How can a protein grip a surface where charged and nonpolar groups lie side by side? This site on Stage V sporulation protein G, from Bacillota, pairs a helix with nearby strands and a loop. Lysine, arginine and glutamate surround the helix's small alanines, so a binder must cover nonpolar surface without taking charges away from water and leaving them unpaired.

Target sequence: MEFKAEIKKTFTGPDKLRAVCSVILDDCFLVKNVRVVEGEKGLFVSLPSRRNVKGEWVEHCFPMTKELRAKLSAAVLEAYEAAVQNEAAAVS

Starting nanobody: QVQLQESGGGLVQPGGSLRLSCAASGSIASFDLLGWYRQDPGKGRELVALIDKDGTTEYAGSVKGRFTISRDNAKNTVYLEMSSLKPEDTAVYYCNALELLDKGYVELFWGQGTQVTVSS

Predicted structure:
């Protein structure tokens, strides 16, 4: 399964959100609202999610294997780093 | 923390071959994904090749059939065999390693890069 990530917006500031992106699967399926978040242990990639009745975040859709989650995460984080690098180069 | 160091870059004529190596300071067996990326100056990084724990590989369409990624867990080294090189393959090549942690956290390590130049 091929993943292509498109960064929609990057964020700087005190909150944990770093980016919102879309992910295209095999050039034929779009997943919107994938997020890059900085947590206590570093970055993680969050699939579209909602709070449940216990107040916990639950992903609506997600990679079902560790291998697939690694590939999705790699595509998203590479795109995020490229977006941040391009912004830094433009300012510097 | 694992450190990654690329080597094997250089100047080569079109049609030539190079072998890139990426040596890790620690074990690579635990990484979920190992890869090679490349970057032209002023542009973002482009995926070249991936290899997972099971040895399953993926390639960018532009290099498929010409490049081969492999791993040697005993030597903690990732390789990129490049053949039939073209001027558009000119870039700085980076290796990386990704490990998924609990709760979806990711550790991602990059090397320093090695220059590959394909020039007639």
């Amino acid at each position: 399964m091929e993943f292509k990530a498109e960064i929609k917006k990057t964020f700087t500031g005190p909150d944990k959100l770093r980016a919102v992106c879309s992910v295209i699967l095999d050039d034929c399926f779009l997943v919107k609202n994938v997020r890059v978040v900085e947590g206590e242990k570093g970055l993680f990639v969050s699939l579209p999610s909602r709070r449940n009745v216990k107040g916990e975040w639950v992903e609506h859709c997600f990679p079902m294997t560790k291998e697939l989650r690694a590939k999705l995460s790699a595509a998203v984080l590479e795109a995020y780093e490229a977006a941040v690098q391009n912004e830094a180069a433009a300012v510097s | 923390q694992v450190q990654l160091q690329e080597s094997g870059g250089g100047l080569v004529q079109p049609g030539g071959s190079l072998r890139l190596s990426c040596a890790a300071s620690g074990s690579i067996a635990s990484f979920d994904l190992l890869g090679w990326y490349r970057q032209d100056p002023g542009k973002g990084r482009e995926l070249v090749a991936l290899i997972d724990k099971d040895g399953t590989t993926e390639y960018a369409g532009s290099v498929k059939g010409r490049f081969t990624i492999s791993r040697d867990n005993a030597k903690n080294t990732v390789y990129l065999e490049m053949s039939s090189l073209k001027p558009e393959d000119t870039a700085v090549y980076y290796c990386n390693a990704l490990e998924l942690l609990d709760k979806g956290y990711v550790e991602l390590f990059w090397g320093q890069g090695t220059q590959v130049t394909v020039s007639s």

All structures and outcomes here are predictions from a structural model, plausible but untested by experiment. Numbering runs sequentially along each chain, not by an antibody scheme. Target residues are labelled as such, and all others belong to the binder.

At the start, Leu33 in the CDR1 loop and Leu98 and Leu100 in CDR3 cover the helix around target Ala70. Asp32 forms a salt bridge with target Lys66, and Glu58 in CDR2 forms one with target Lys71. Each candidate is built from and compared with the working design, meaning the best so far.

Problem: What do Leu100Met, Gly104Met and Tyr105Leu do in CDR3?

Solution: Computed binding goes down, and the starting design stays. Leu100 lies against target Lys66, Arg69 and Ala70, Gly104 grazes a strand, and Tyr105 covers the target loop, hydrogen-bonding to the backbone of target Glu40. Leucine cannot make that bond, but the candidate has no reliable pose to reveal the cause.

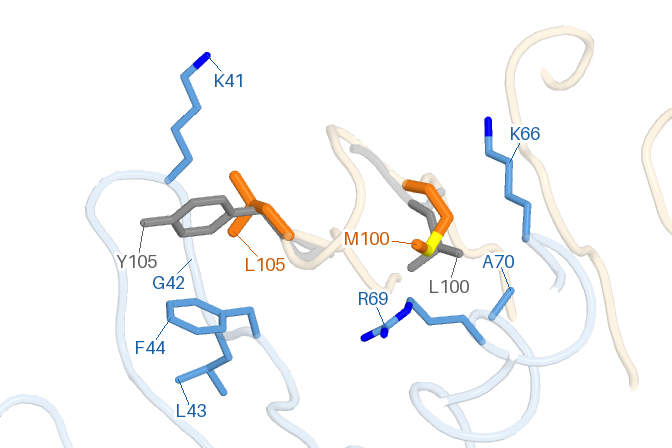
Tyr105Leu and Leu100Met are shown with old side chains in gray, new ones in orange, and target residues including Phe44 and Arg69 in blue. Here and below, any dashes link polar atoms that lie close in one sampled model; a bond that most other predictions lack is treated as absent in the text.

Problem: How does a candidate with Leu33Gln in CDR1 and Thr56Ile and Glu58Gln in CDR2 fare?

Solution: It underperforms in silico and is dropped. Leu33 touches target Ala70 and Lys71, while Thr56 has no steady partner. The new arrangement is uncertain, but making position 33 polar or removing the charge that pairs Glu58 with target Lys71 could be costly.

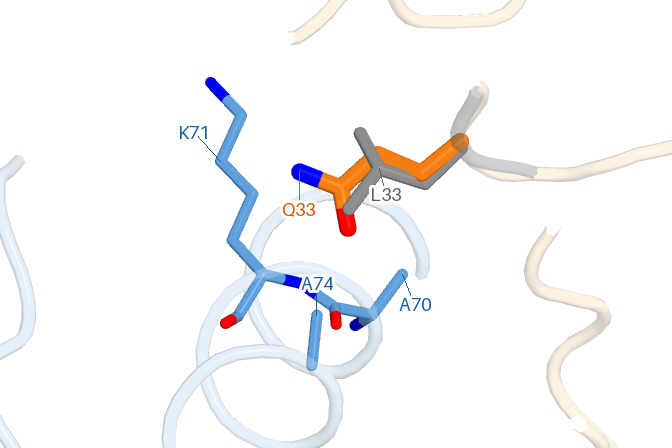
Leu33Gln is overlaid on the earlier pose beside target Ala70, Lys71 and Ala74.

Problem: What follows from Leu98Ile, Leu100Phe, Gly104His and Val106Thr in CDR3?

Solution: The calculation disfavors the set, so it is not kept. Leu98 sits on target Ala70, Ser73 and Ala74, and Val106 meets target Leu77. Reshaping both leucines and adding a hydroxyl at 106 may spoil a close nonpolar fit, though the model cannot place the candidate with confidence.

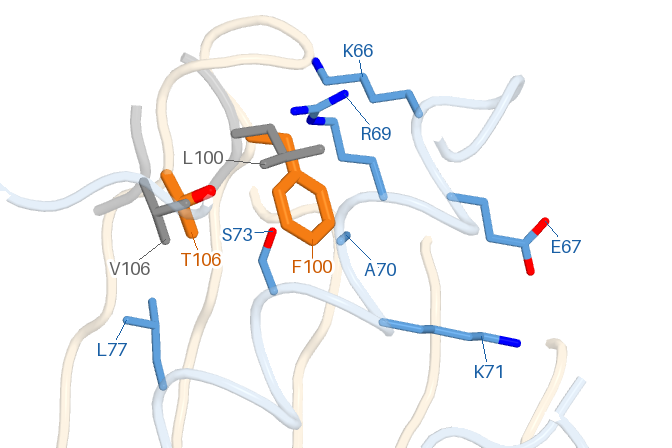
Leu100Phe and Val106Thr are overlaid on the earlier pose near target Arg69, Ala70 and Leu77.

Problem: What happens with Glu58Ser in CDR2 and Leu98Trp, Gly104Tyr and Tyr105Ser in CDR3?

Solution: Computed binding falls, leaving the working design unchanged. The serines give up the charge facing target Lys71 and the ring against target Phe44, while tryptophan may crowd the helix. With no dependable pose, these remain possible explanations only.

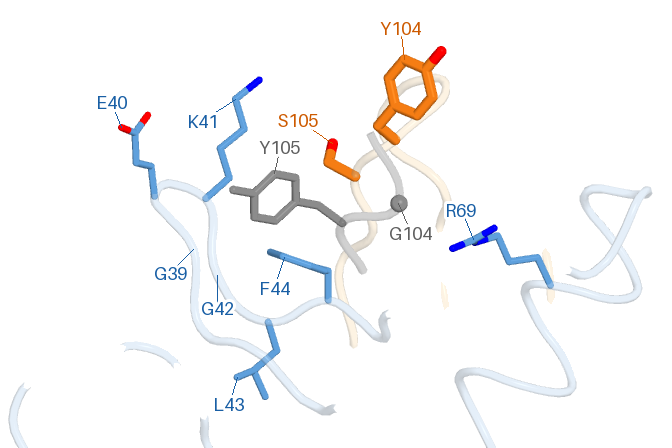
Tyr105Ser and Gly104Tyr are superimposed on the earlier pose near target Lys41, Phe44 and Arg69.

Problem: How do Leu33Ile, Tyr105Ser and Val106Ile affect the design?

Solution: Together they underperform in silico and are discarded. The isoleucines keep two helix contacts nonpolar but alter their shape, and serine offers target Gly42 and Phe44 far less surface than tyrosine. Poorer packing is plausible, but the new contacts are unresolved.

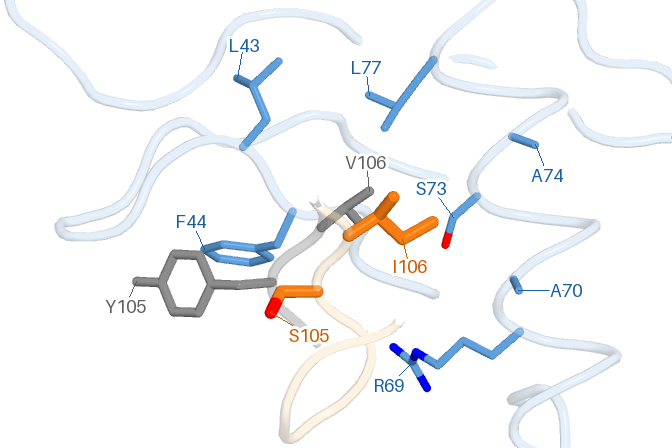
Tyr105Ser and Val106Ile are superimposed on the earlier pose beside target Leu43, Phe44 and Leu77.

Problem: What is the effect of Asp52Tyr, Asp54Ser and Thr56Asn in CDR2?

Solution: Computed binding goes up sharply, and this becomes the working design. Previously, Asp52 grazes target Glu67 and Asp54 holds a like charge close to it. Now Tyr52 rests against that glutamate, Ser54 hydrogen-bonds to it and Asn56 brushes it. Leu50 also reaches target Lys71, although Glu58 nears the like charge of target Glu2. Replacing repulsion with neutral partners probably explains the gain, but no substitution can be credited alone.

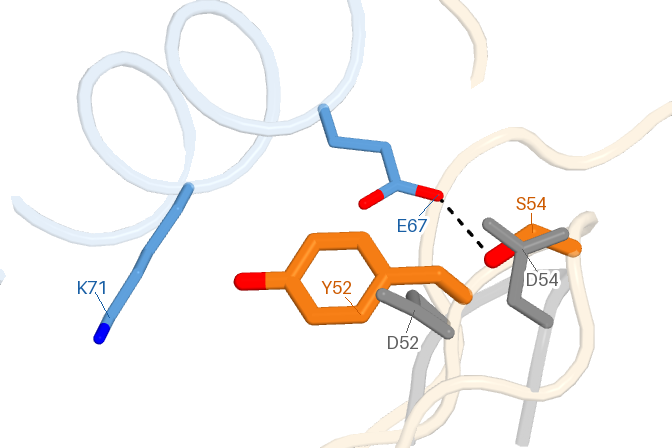
Asp52Tyr and Asp54Ser appear with target Glu67 and Lys71.

Problem: What does Leu108Met do late in CDR3?

Solution: It outperforms the working design in silico and is carried forward. Both side chains lie against target Leu77. Flexible, unbranched methionine may settle there more comfortably, but the unchanged contact does not explain the gain.

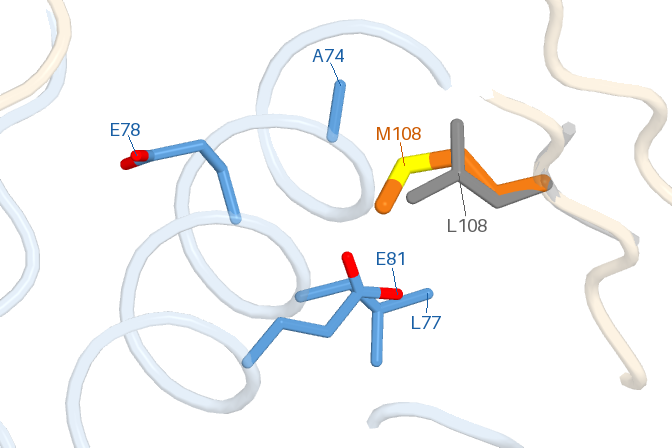
Leu108Met appears with target Ala74, Leu77, Glu78 and Glu81.

Problem: How does the design respond to Leu33Trp, Leu98His, Leu100Tyr and Val106Leu?

Solution: The calculation strongly disfavors this candidate, and it is set aside. The original side chains cover target Ala70, Ser73, Ala74 and Leu77, and Val106 shares a backbone hydrogen bond with target Leu43. Rigid rings and a longer branch may fit this face poorly, though no trustworthy pose emerges.

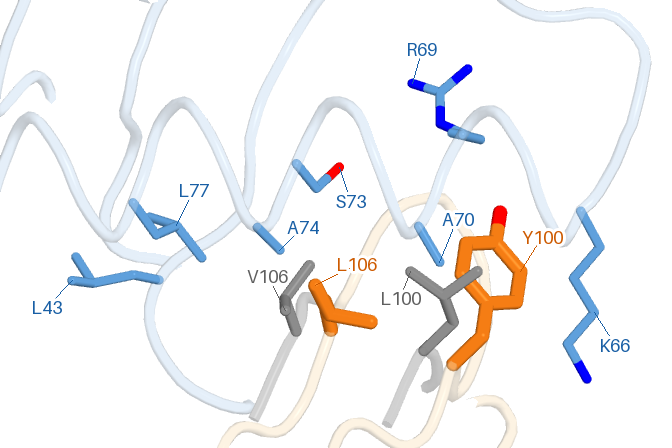
Leu100Tyr and Val106Leu are drawn with target Leu43, Arg69, Ala70 and Leu77.

Problem: What comes of Asp102Ser, Gly104Met, Tyr105Leu and Glu107Gln in CDR3?

Solution: Computed binding rises, and all four join the working design. Where glycine only skims the strand, Met104 forms a backbone hydrogen bond with target Val45 and lies against target Ser46 and Glu59. Leu105 loses tyrosine's hydrogen bond but covers target Lys41 through Phe44. Gln107, unlike the unengaged glutamate, bonds to the backbone of target Lys41. Lys103 gains a hold on target Arg69, while position 102 stays free.

Gly104Met and Tyr105Leu also appear in the first, disfavored candidate, so their value seems to depend on the surrounding sequence.

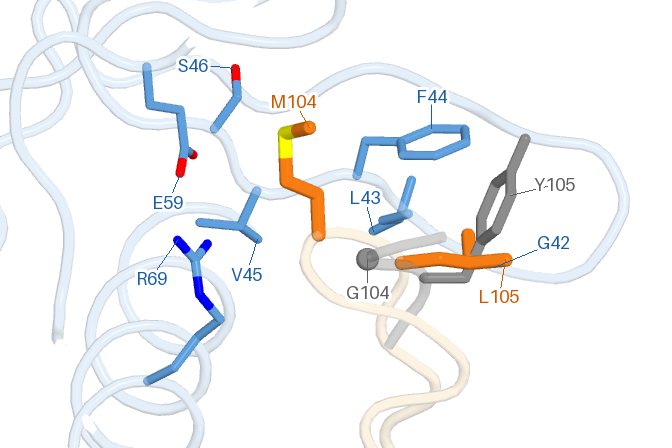
Tyr105Leu and Gly104Met are drawn with target Phe44, Val45, Ser46 and Glu59.

Problem: What does Leu100Met do alone?

Solution: Computed binding is essentially unchanged, and leucine stays. Methionine covers the same target residues, Lys66, Arg69 and Ala70, while packing elsewhere shows both gains and losses. A nonpolar chain of similar size appears sufficient.

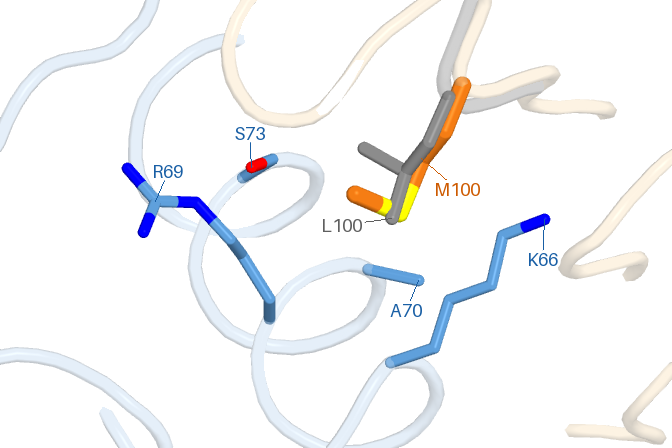
Leu100Met is shown beside target Lys66, Arg69 and Ala70.

Problem: How do Leu50Asp in CDR2 and Leu98Pro, Leu100Glu and Leu105Met in CDR3 fare?

Solution: They underperform badly in silico, and none is kept. Leu50 touches target Lys71, Leu98 and Leu100 flank target Ala70, and Leu105 covers the loop. Acids are costly to bury even near basic residues, and proline restricts the backbone. Either could matter, but the binding geometry is undetermined.

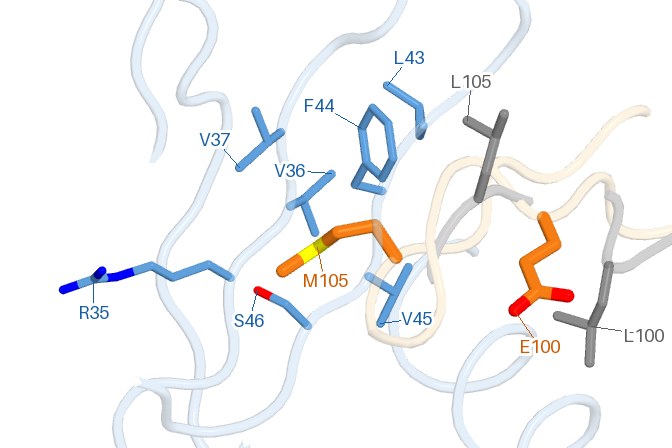
Leu105Met and Leu100Glu are overlaid on the earlier pose, with target Val37, Leu43 and Phe44 among the residues drawn.

Problem: What results from Leu50Tyr and Tyr52Ser in CDR2 with Lys103Ile in CDR3?

Solution: Computed binding drops, so the working design stands. Position 50 shifts from target Lys71 to target Ala74. Ser52 still touches target Glu67 and adds a hydrogen bond, and Ile103 preserves the packing and backbone bond with target Arg69. These contacts do not clearly explain the loss, and they show that added hydrogen bonds need not improve a prediction.

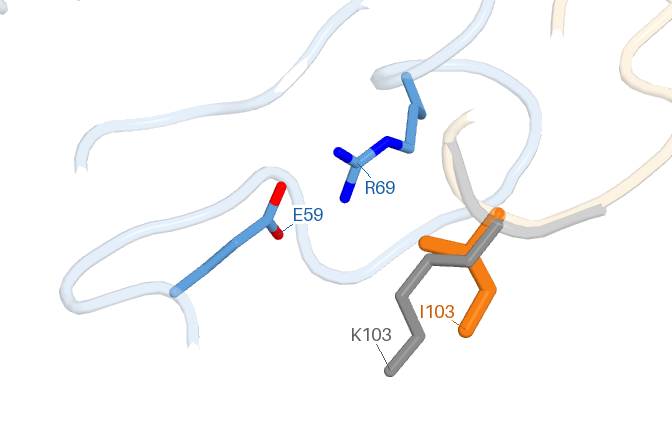
Lys103Ile is shown with target Glu59 and Arg69.

Problem: What happens with Glu58Gly, Leu100Pro and Leu105Val?

Solution: The candidate is heavily disfavored by the calculation and is dropped. Glycine cannot form the salt bridge with target Lys71, proline may distort CDR3 over the helix, and valine has less reach toward target Phe44. Without a credible pose, their effects remain conjecture.

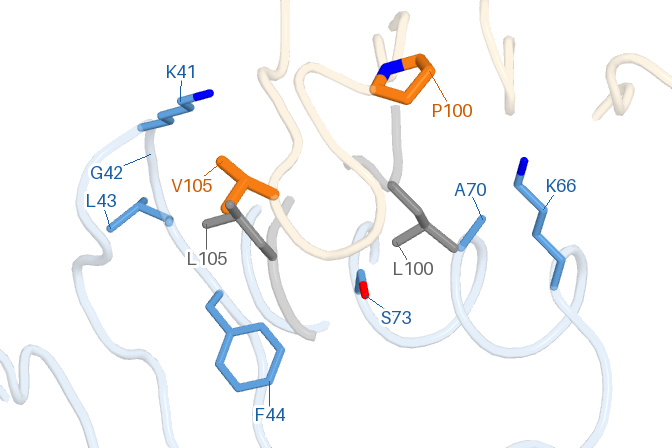
Leu105Val and Leu100Pro appear with target Gly42, Phe44, Lys66 and Ala70.

Problem: What does the charge reversal Glu99Arg do in CDR3?

Solution: Computed binding holds about level, and Glu99 is retained. Neither side chain makes steady contact with the target, which probably explains why the reversal is tolerated between two interface leucines.

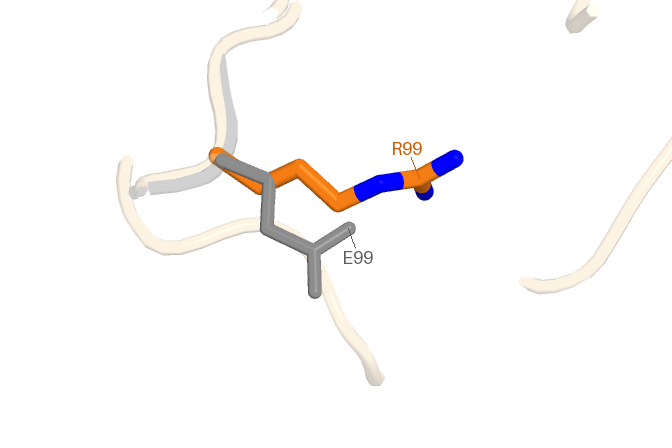
Glu99Arg is shown with no target residue near enough to draw.

Problem: How do Leu100Glu, Met104Glu and Val106Leu change the interface?

Solution: Computed binding falls steeply, and the set is discarded. Glu100 keeps contact with target Arg69 but loses target Lys66 and Ala70. Glu104 and Leu106 touch target Phe44, but their backbone bonds to target Val45 and Leu43 vanish, as do the hydrogen bonds from Lys103 and Gln107. CDR3 seems to slip out of alignment with the strand, though no single substitution can be blamed.

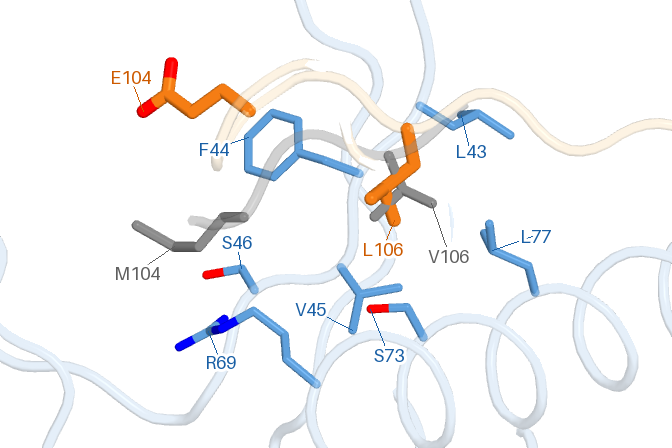
Val106Leu and Met104Glu appear with target Leu43, Phe44, Val45 and Leu77.

Problem: What is the effect of Tyr52Trp in CDR2?

Solution: The two designs perform about equally in silico, so tyrosine stays. Tryptophan still rests on target Glu67, bonds to its backbone and reaches target Lys71. Asn56 gains a bond to target Glu67, but Glu58 loses its packing against target Lys71. These changes may offset one another.

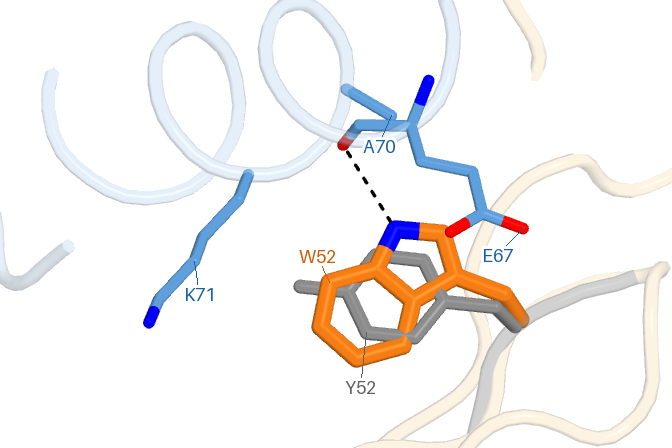
Tyr52Trp is drawn beside target Glu67, Ala70 and Lys71.

Problem: What do Lys103Arg, Met104Tyr and Gln107Asn do in CDR3?

Solution: The calculation disfavors them, and the working design is retained. Arg103 gains a salt bridge with target Glu59, but loses the backbone bond to target Arg69 and brings a like charge near it. Tyr104 keeps methionine's contacts and adds target Phe44. The shorter Asn107 no longer bonds to target Lys41. Repulsion and lost hydrogen bonds plausibly outweigh the additions.

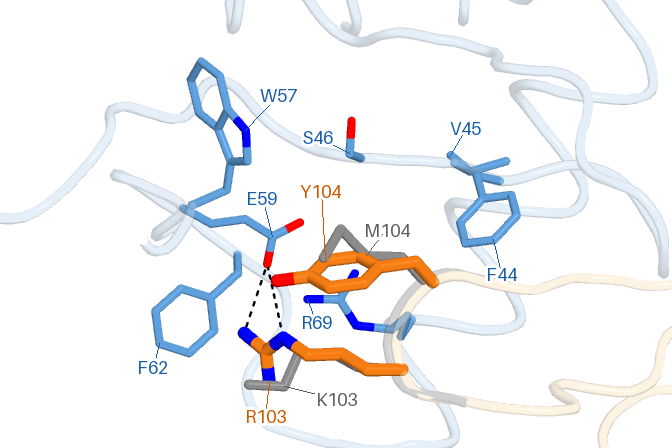
Met104Tyr and Lys103Arg are drawn with target Phe44, Val45, Glu59 and Arg69.

The best design overall carries Asp52Tyr, Asp54Ser, Thr56Asn, Asp102Ser, Gly104Met, Tyr105Leu, Glu107Gln and Leu108Met. It far outperforms the start in silico, and its interface is predicted with confidence.

Final sequence: QVQLQESGGGLVQPGGSLRLSCAASGSIASFDLLGWYRQDPGKGRELVALIYKSGNTEYAGSVKGRFTISRDNAKNTVYLEMSSLKPEDTAVYYCNALELLSKMLVQMFWGQGTQVTVSS

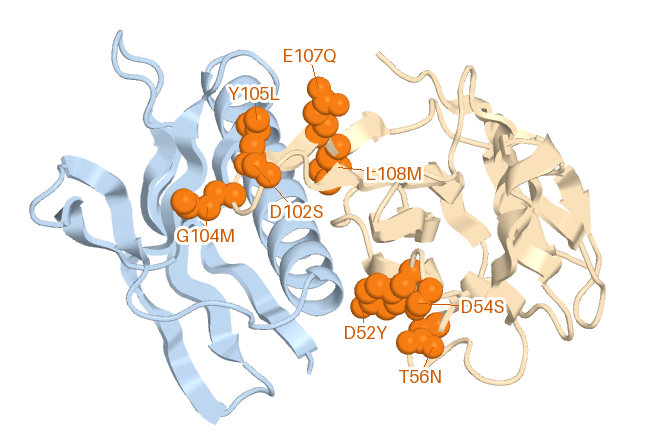
The whole final complex shows the target in pale blue and the binder in pale orange, with side chains that differ from the start as orange spheres.

On the helix, the predictions favor nonpolar side chains of moderate size: leucines at 33 and 98 and leucine or methionine at 100 around target Ala70, with Val106 and Met108 against target Leu77. Around target Glu67 they favor neutral partners, with tyrosine or tryptophan at 52, serine at 54 and asparagine at 56. The best design also keeps Asp32 opposite target Lys66, Leu50 and Glu58 at target Lys71, and the framework's Tyr37 and Trp110 by target Glu78 and Glu81.

Along the strand and loop, the predictions favor backbone pairing of Met104 and Val106 with target Val45 and Leu43, supported by Lys103, nonpolar Leu105 and an amide at 107 long enough to reach the backbone of target Lys41. They disfavor candidates with acids near target Glu67, with rings, prolines or acids in place of the helix-facing leucines, or with disrupted backbone pairing. Because these warnings come from grouped substitutions, they apply more firmly to each patch than to any single position.